The target is the alkaline proteinase inhibitor/outer membrane lipoprotein Omp19 domain-containing protein from Rubellimicrobium, possibly shown here as a single domain.

Target sequence: MRVAALLLLLATPAMAEVPGGDWIPLGPEEFEALVEGRTLTYAPEGGEVWGVERFEPGRRVTWMRLDGECLKGRWFPDGTSDAPQVCFSYEDGSGPFCFLFYRDGEAILSTALDGSDPELSTDAAPDLAGLSCDWLGA
Starting design, an 87-residue minibinder: PPGGPTAAQKLGIAIYHEILRAKRAGLTSEEEVERFAREAREYALELFAEYMAEATSEQEREDIRRALEKSLARIQEAYEELLEALR

Structure prediction before any mutation:
Amino acid sequence: MRVAALLLLLATPAMAEVPGGDWIPLGPEEFEALVEGRTLTYAPEGGEVWGVERFEPGRRVTWMRLDGECLKGRWFPDGTSDAPQVCFSYEDGSGPFCFLFYRDGEAILSTALDGSDPELSTDAAPDLAGLSCDWLGA
Amino acid sequence: PPGGPTAAQKLGIAIYHEILRAKRAGLTSEEEVERFAREAREYALELFAEYMAEATSEQEREDIRRALEKSLARIQEAYEELLEALR
Repeated sequence: MRVAALLLLLATPAMAEVPGGDWIPLGPEEFEALVEGRTLTYAPEGGEVWGVERFEPGRRVTWMRLDGECLKGRWFPDGTSDAPQVCFSYEDGSGPFCFLFYRDGEAILSTALDGSDPELSTDAAPDLAGLSCDWLGA
Repeated sequence: PPGGPTAAQKLGIAIYHEILRAKRAGLTSEEEVERFAREAREYALELFAEYMAEATSEQEREDIRRALEKSLARIQEAYEELLEALR
């Protein structure tokens, strides 16, 4: 009862971490069911939305970065059942870009494969959901 | 999504959000619209200076210059739209 716990906090700043608690990566069927038909924002933790992605039938996507880029693409599963990845490739030849995805109610969280760079995705508000490649000048 | 944004893209995205906030704010006076435009331009120039100081190639610097030019044009367009809406 004498020496209290202290300073077990120094060890983990540079190591990638999977989000805690109820963070189990989504498998491809779960991801598909969660995203299909939605237009989702992407925002880094603590940051602002930088793009939106419309999830379309046939695992197709339309990506719209808010500074004007518009890309058509598709997503596909990769990895293993222990580390299921969701990857994106675009018609300009970019990709694949692969992530771990997690569900938090209606929200979706994603990280790089090493657990870094968390981003939050939620349903786009109408003014962002109405974006299209036409207005972006694509 | 693709990989995360470059500095030039971050500048353009930041200014998009300033414009969106102004459009959502329901500005009711010419003074408020003028303040939006002035402050948005100042912010674009701050980001420009920051990103130019960090840039490591001529291509990156050129991209940042183009992002500034495009952003200033978007601010001017939003300014004119917001003024017209006061009528």

The structures and the effects on binding described here are all computed, not measured, and any of them could be mistaken.

The first candidate carries one edit, proline 1 to methionine. Pro1 begins the binder's N-terminal loop and packs on four aromatic residues of the target: Tyr42, Trp63, Phe88 and Phe99. With the edit, predicted affinity is higher. Met1 still packs on the target's Tyr42, Trp63 and Phe99; it gives up Phe88 but adds Trp50 and Glu119, and its backbone hydrogen-bonds to Glu53 and Tyr90. Elsewhere, the binder's Arg74 gains a hydrogen bond to the backbone of the target's Leu66. A long, nonpolar side chain probably suits this largely aromatic surface. Met1 is carried forward.

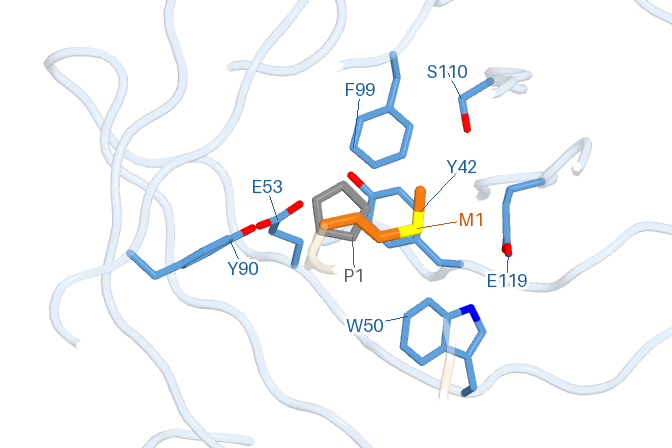
Close-up of proline 1 to methionine, with the old side chain in gray, the new one in orange and target residues, including Tyr42, Trp50, Glu53, Tyr90 and Phe99, in blue. Dashes in these pictures mark polar contacts in a single prediction; the description keeps to bonds found in a majority of the models.

The next candidate combines proline 2 to methionine, isoleucine 13 to glutamate and tyrosine 16 to valine. Pro2 packs on the target's Trp63, Tyr90 and Phe97. On the first helix, Ile13 packs on Trp50, Arg65, Leu66 and Asp67, and Tyr16 on Leu66 and Leu128. The combination is predicted to be severely damaging, so the best design so far stands. Met2 keeps its aromatic contacts and adds Leu71, while Val16 trades Leu128 for Leu131. Glu13 forms a salt bridge with the target's Arg65 but sits close to Asp67, which carries the same negative charge. That repulsion may contribute, though the three edits can't be separated.

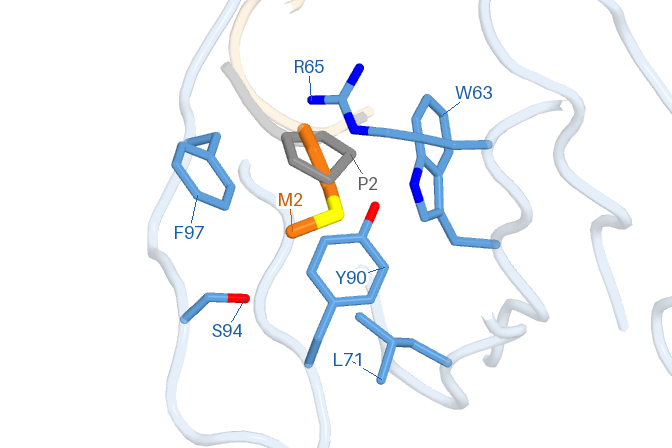
Close-up of proline 2 to methionine, with the target's Trp63, Arg65, Leu71, Tyr90 and Phe97.

Two edits on the third helix follow: arginine 74 to methionine and glutamate 81 to aspartate. Arg74's side chain hydrogen-bonds to the backbone of the target's Leu66 and Asp67; Glu81 has no steady contact with the target. Predicted affinity falls sharply, and neither edit is kept. The new side chains are modelled too uncertainly for their contacts to be read. Losing a positive charge beside the target's Asp67 is a plausible cause, but the pairing leaves it unproven.

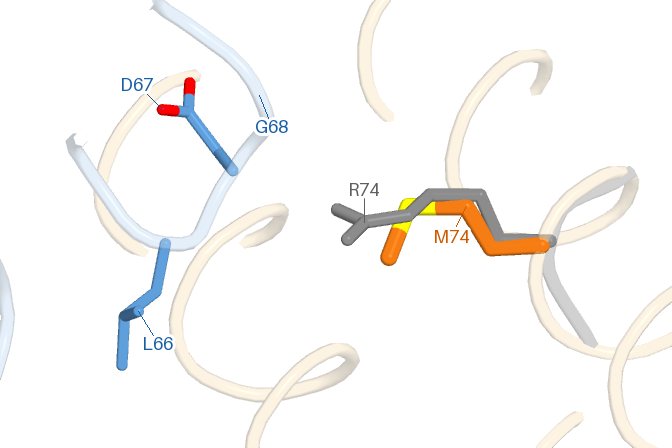
Close-up of arginine 74 to methionine, the variant laid onto the earlier design's pose, with the target's Leu66, Asp67 and Gly68.

Another candidate brings proline 5 to isoleucine, arginine 21 to serine and arginine 24 to phenylalanine. Pro5, at the end of the loop, packs on the target's Trp50. Arg21 and Arg24, on the first helix, form salt bridges with the target's Glu48 and Asp127 respectively. Predicted affinity is much lower, and the best design so far is unchanged. No contact of the three new residues can be placed with confidence. Serine and phenylalanine carry no charge, so neither can restore a salt bridge to an acidic partner, which probably explains part of the loss.

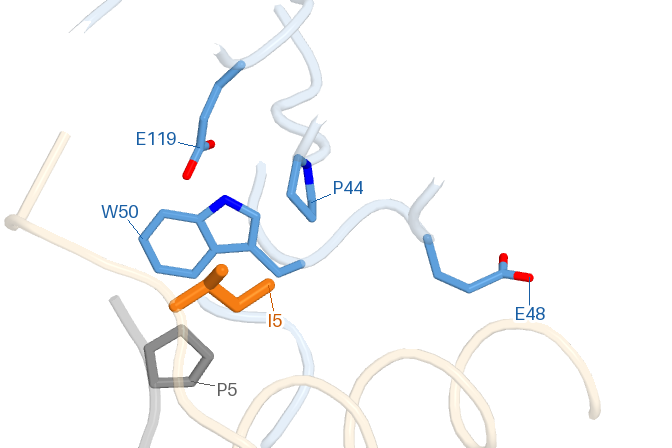
Close-up of proline 5 to isoleucine, with the target's Pro44, Glu48, Trp50 and Glu119.

Methionine 1 to glycine comes together with glycine 12 to isoleucine. Met1 has the broad aromatic contacts and backbone hydrogen bonds described above, whereas Gly12, on the first helix, only grazes the target's Leu66 and Asp67. The pair is predicted to be strongly damaging and is dropped. Neither new residue has a reliable modelled position. Glycine has no side chain to cover the aromatic surface, a likely handicap, but the added bulk at position 12 could matter as well.

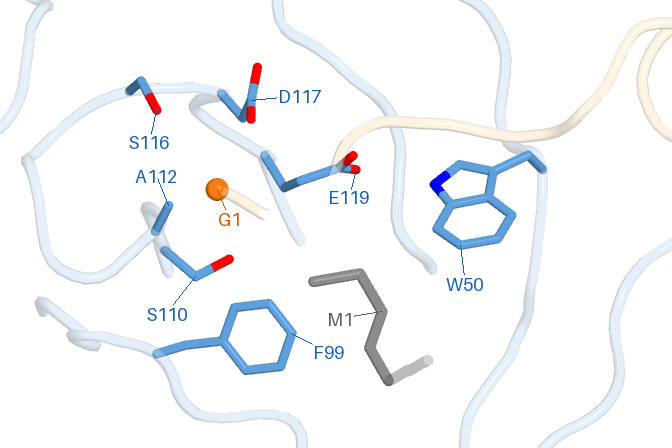
Close-up of methionine 1 to glycine, the variant laid onto the earlier design's pose, with target residues including Trp50, Phe99, Asp117 and Glu119.

Now methionine 1 returns to proline, and glycine 3 also becomes proline. Met1 is still making its wide set of contacts; Gly3, in the same loop, lies only loosely near the target's Trp50 and Phe97. Predicted affinity rises by a large margin. Pro1 settles back on the target's Tyr42, Trp63, Phe88 and Phe99, and Pro3 packs on Phe97. This design differs from the starting one only at position 3, so the comparison points to Pro3 as the source of the gain. Proline offers nonpolar surface to an aromatic ring where glycine offers almost none. Both prolines are carried forward.

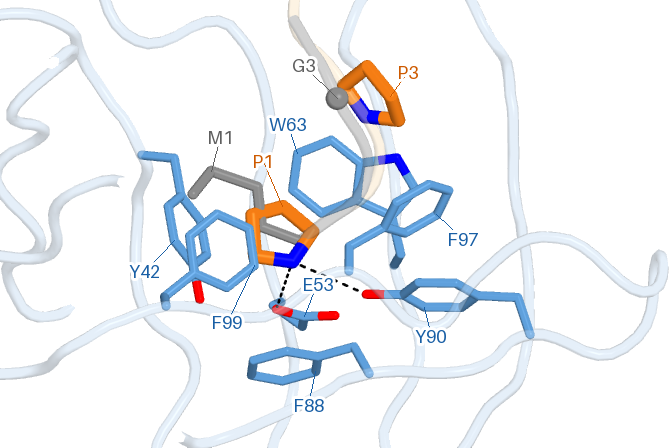
Close-up of methionine 1 to proline and glycine 3 to proline, with the target's Tyr42, Glu53, Trp63, Phe88, Tyr90, Phe97 and Phe99.

Proline 2 to serine is a single edit. Pro2 lies across the target's Trp63, Tyr90 and Phe97. Predicted affinity decreases greatly, and Pro2 stays. Ser2 hydrogen-bonds to Trp63 but packs only on Phe97, and on the first helix Ile13 loses its packing on Arg65 and His17 its packing on Leu66. The likely lesson is that one hydrogen bond doesn't repay the nonpolar contact given up.

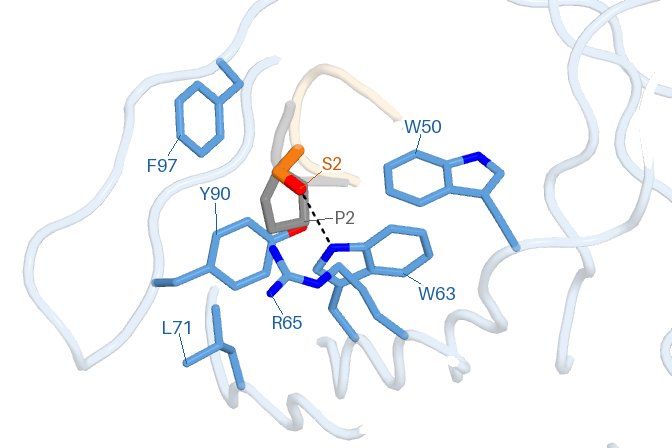
Close-up of proline 2 to serine, with the target's Trp50, Trp63, Arg65, Leu71, Tyr90 and Phe97.

The following candidate pairs proline 5 to lysine with glutamine 9 to glutamate. Pro5 packs on the target's Trp50, and Gln9, near the start of the first helix, packs on Arg65 and Asp67. Predicted affinity is lower, so both original residues remain. Lys5 still packs on Trp50, and Glu9 keeps both neighbors while adding a salt bridge to Arg65. Yet Glu9 also places a negative charge against the target's Asp67, which may offset that attraction. The share owed to Lys5 is unknown.

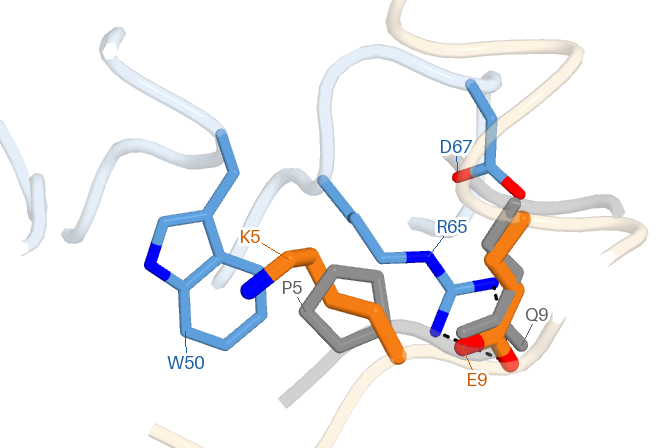
Close-up of glutamine 9 to glutamate and proline 5 to lysine, with the target's Trp50, Arg65 and Asp67.

Three edits arrive together: proline 2 to tryptophan, glutamine 9 to tryptophan and arginine 74 to valine. Pro2 packs on the target's Trp63, Tyr90 and Phe97, Gln9 on Arg65 and Asp67, and Arg74 hydrogen-bonds to the backbone of Leu66. The set is predicted to be highly damaging and goes no further. The whole binder shifts. Trp2 lands on a different stretch of target that includes Pro44, Leu109, Pro118 and Leu120, Trp9 packs around Trp23 and Tyr102, and Val74 finds no steady partner. Ile13 loses Arg65, Leu66 and Asp67. The two tryptophans are probably too bulky for the original arrangement.

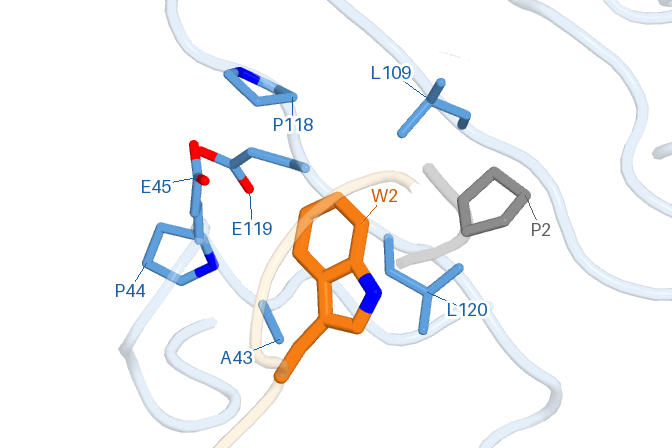
Close-up of proline 2 to tryptophan, the old binder laid onto the new pose, with target residues including Pro44, Glu45, Leu109, Pro118 and Leu120.

Isoleucine 13 to threonine, leucine 20 to isoleucine and arginine 74 to isoleucine form another set. Ile13 packs on the target's Trp50, Arg65, Leu66 and Asp67; Leu20, further along the first helix, packs on Asp127 and Leu128; Arg74 still bonds to the backbone of Leu66. Predicted affinity drops, and the best design so far holds. Thr13 keeps only Trp50, Ile20 has just a loose contact with Asp127, and Ile74 has no steady one. The salt bridge from Arg21 to the target's Glu48 also disappears. Threonine's smaller nonpolar surface could account for some of this, but no edit is isolated.

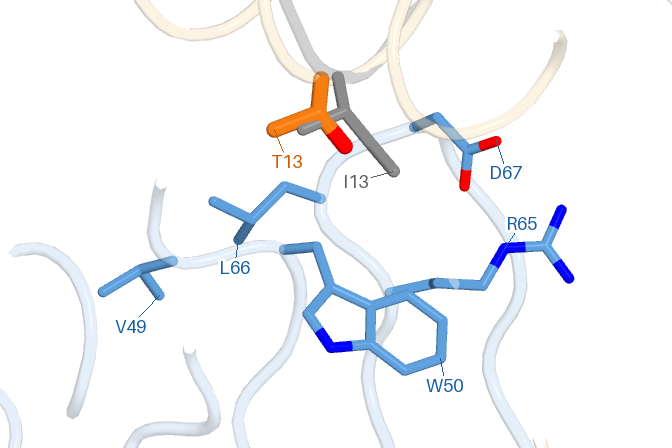
Close-up of isoleucine 13 to threonine, with the target's Val49, Trp50, Arg65, Leu66 and Asp67.

Next, proline 2 to isoleucine is joined by glycine 4 to methionine. Pro2 has its usual three aromatic partners, and Gly4, also in the loop, scarcely reaches the target's Trp50. The pair is predicted to be damaging and is set aside. Ile2 packs on the same Trp63, Tyr90 and Phe97, Pro3 even gains Phe99, and Met4 has no steady contact. These contacts don't explain the loss.

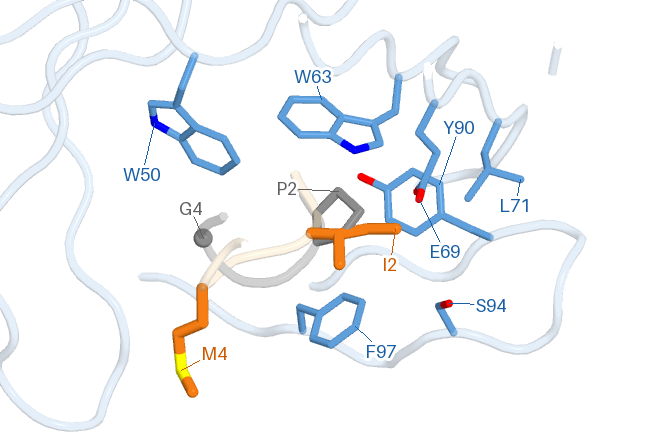
Close-up of proline 2 to isoleucine and glycine 4 to methionine, with target residues including Trp50, Trp63, Leu71, Tyr90 and Phe97.

Here proline 1 becomes leucine, proline 3 reverts to glycine and glutamine 9 becomes valine. Pro1 covers the target's Tyr42, Trp63, Phe88 and Phe99, Pro3 packs on Phe97, and Gln9 on Arg65 and Asp67. Predicted affinity is far lower, and all three original residues stay. Leu1 keeps every packing partner and its backbone gains hydrogen bonds to Glu53 and Tyr90. Gly3, however, has only slight contact, Val9 exchanges Asp67 for Trp50, and the binder shifts, costing Ile13, Tyr16 and His17 one contact each. Losing Pro3's nonpolar surface is a reasonable suspect, with Val9 another.

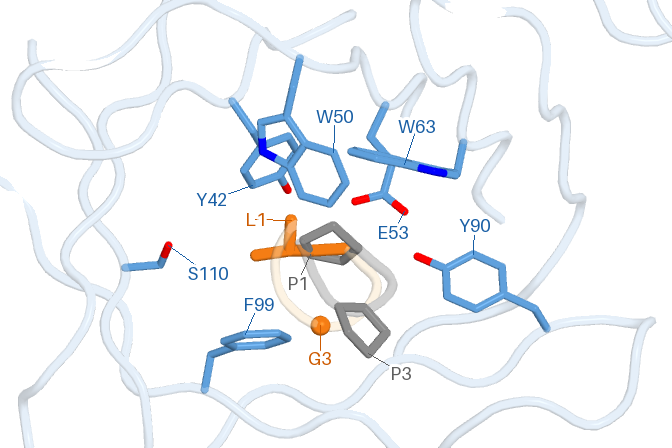
Close-up of proline 1 to leucine and proline 3 to glycine, with target residues including Tyr42, Trp50, Glu53, Trp63, Tyr90 and Phe99.

Glutamine 9 to methionine stands alone. Gln9 packs on the target's Arg65 and Asp67. This single edit is predicted to be very damaging, and Gln9 remains. Met9 touches the same two residues, but Ile13, one turn along the helix, no longer packs on either. A nonpolar side chain between two charged residues is probably a poorer match than polar glutamine.

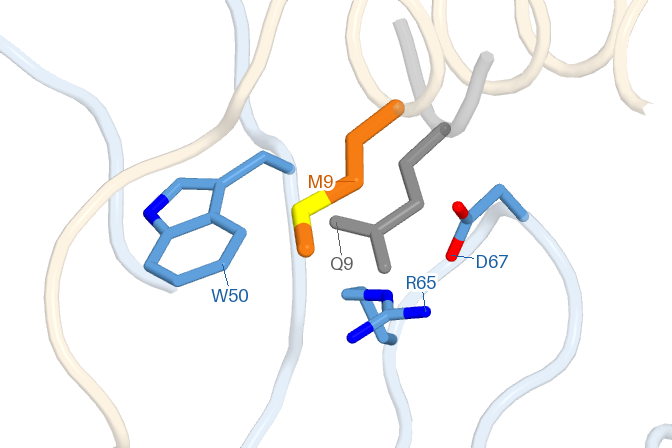
Close-up of glutamine 9 to methionine, with the target's Trp50, Arg65 and Asp67.

Proline 2 to threonine, glycine 4 to arginine and tyrosine 16 to phenylalanine make up the next candidate. Pro2 packs on the target's Trp63, Tyr90 and Phe97, Gly4 makes only slight contact with Trp50, and Tyr16 packs on Leu66 and Leu128. Predicted affinity increases clearly. Thr2 keeps all three aromatic partners and adds a hydrogen bond to Trp63. Arg4 forms salt bridges with the target's Asp117 and Glu119 and a hydrogen bond to the backbone of Pro118, while Phe16 retains both leucines. Pairing a positive charge with this acidic site likely helps, but the gain belongs to the trio. All three edits are carried forward.

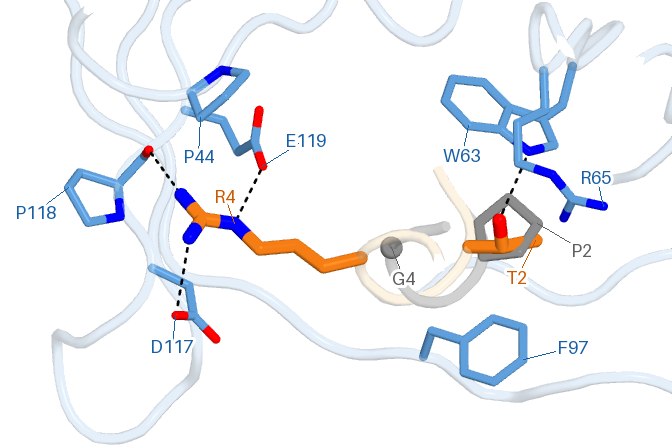
Close-up of proline 2 to threonine and glycine 4 to arginine, with the target's Pro44, Trp63, Arg65, Phe97, Asp117, Pro118 and Glu119.

On that background come proline 1 to asparagine, proline 3 to lysine and glutamine 9 to glutamate. Pro1 packs on its four aromatic residues, Pro3 on Phe97, and Gln9 on Arg65 and Asp67. Predicted affinity declines, and none of the three is adopted. Asn1 packs only on Trp63, though its backbone bonds to Glu53; Lys3 still packs on Phe97; and Glu9 again pairs with Arg65 while crowding the like-charged Asp67. Polar asparagine seems a poor substitute on an aromatic surface, though its own effect isn't isolated.

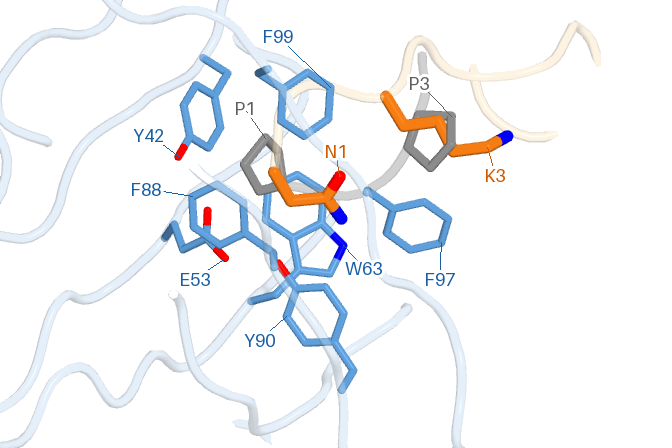
Close-up of proline 1 to asparagine and proline 3 to lysine, with the target's Tyr42, Glu53, Trp63, Phe88, Tyr90, Phe97 and Phe99.

Leucine 20 to methionine is tested by itself. Leu20 is at the edge of the interface, in loose contact with the target's Asp127 and Leu128. The edit is predicted to be tolerated, with affinity essentially unchanged, and Leu20 is retained. Met20 packs on Asp127, and Thr2 gains a hydrogen bond to Arg65. One nonpolar side chain replacing another at the margin would be expected to change little.

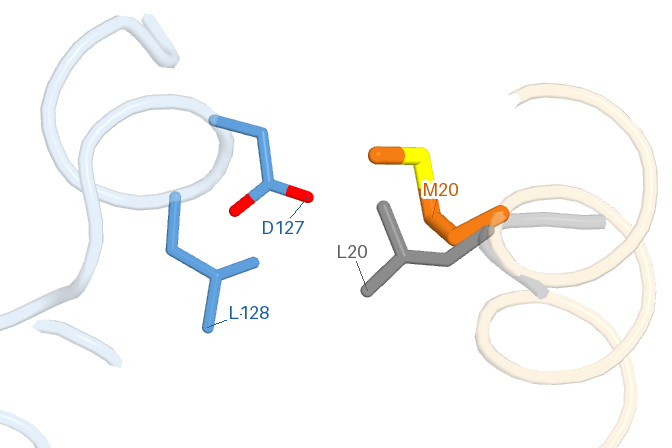
Close-up of leucine 20 to methionine, with the target's Asp127 and Leu128.

Arginine 24 to lysine and arginine 74 to lysine are made together. Arg24 forms a salt bridge with the target's Asp127, and Arg74 hydrogen-bonds to the backbone of Leu66 and Asp67. Predicted affinity is about the same, and the arginines stay in the best design so far. Lys24 keeps the salt bridge. Lys74 loses the hydrogen bonds and hovers near Trp135, Leu136 and Gly137, while Phe16 gains contacts with Leu131 and Leu136. Preserving positive charge at both sites may be why the pair is tolerated.

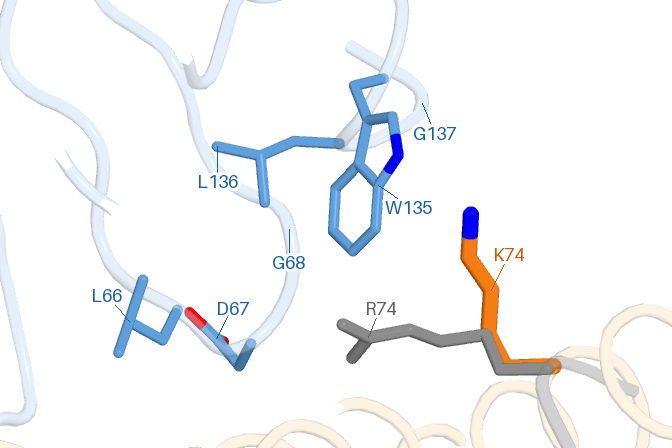
Close-up of arginine 74 to lysine, with the target's Leu66, Asp67, Gly68, Trp135, Leu136 and Gly137.

The overall best is therefore the design with Thr2, Pro3, Arg4 and Phe16, and its predicted affinity is far higher than that of the starting design.

Final design: PTPRPTAAQKLGIAIFHEILRAKRAGLTSEEEVERFAREAREYALELFAEYMAEATSEQEREDIRRALEKSLARIQEAYEELLEALR

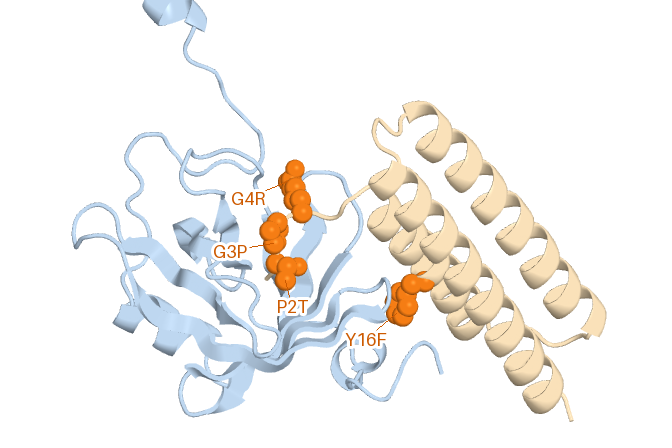
The whole final complex, with the target in pale blue, the binder in pale orange and the side chains that differ from the starting design as orange spheres.

The predictions favor a binder whose N-terminal loop covers the target's aromatic surface with compact, largely nonpolar residues. Position 1 suits proline or methionine; glycine, asparagine and leucine appear there only in losing combinations. Position 2 needs to pack on Trp63, Tyr90 and Phe97: proline does, and threonine does so with a hydrogen bond added, whereas serine alone is costly. Packing there isn't sufficient, since isoleucine keeps it in a losing pair. Proline at position 3 has the clearest support of any change. Arginine at position 4 offers charge to Asp117 and Glu119, though its benefit was never separated from its companions'. Proline 5, against Trp50, is best left alone on present evidence.

On the first helix, position 9 calls for glutamine, uncharged but polar, between Arg65 and Asp67. Methionine alone is heavily penalized, and glutamate, valine and tryptophan occur only in losing sets. Position 13 favors isoleucine, and position 16 an aromatic residue over Leu66 and Leu128, both with the doubt that comes from grouped edits. Positions 21 and 24 should be positively charged to meet Glu48 and Asp127. Position 74 also appears to want a positive charge, and lysine seems adequate at both 24 and 74. Position 20 is forgiving of methionine.

What to avoid, then, is negative charge near Asp67, oversized side chains at positions 2 and 9, glycine at position 3, and the loss of positive charge opposite the target's acidic residues.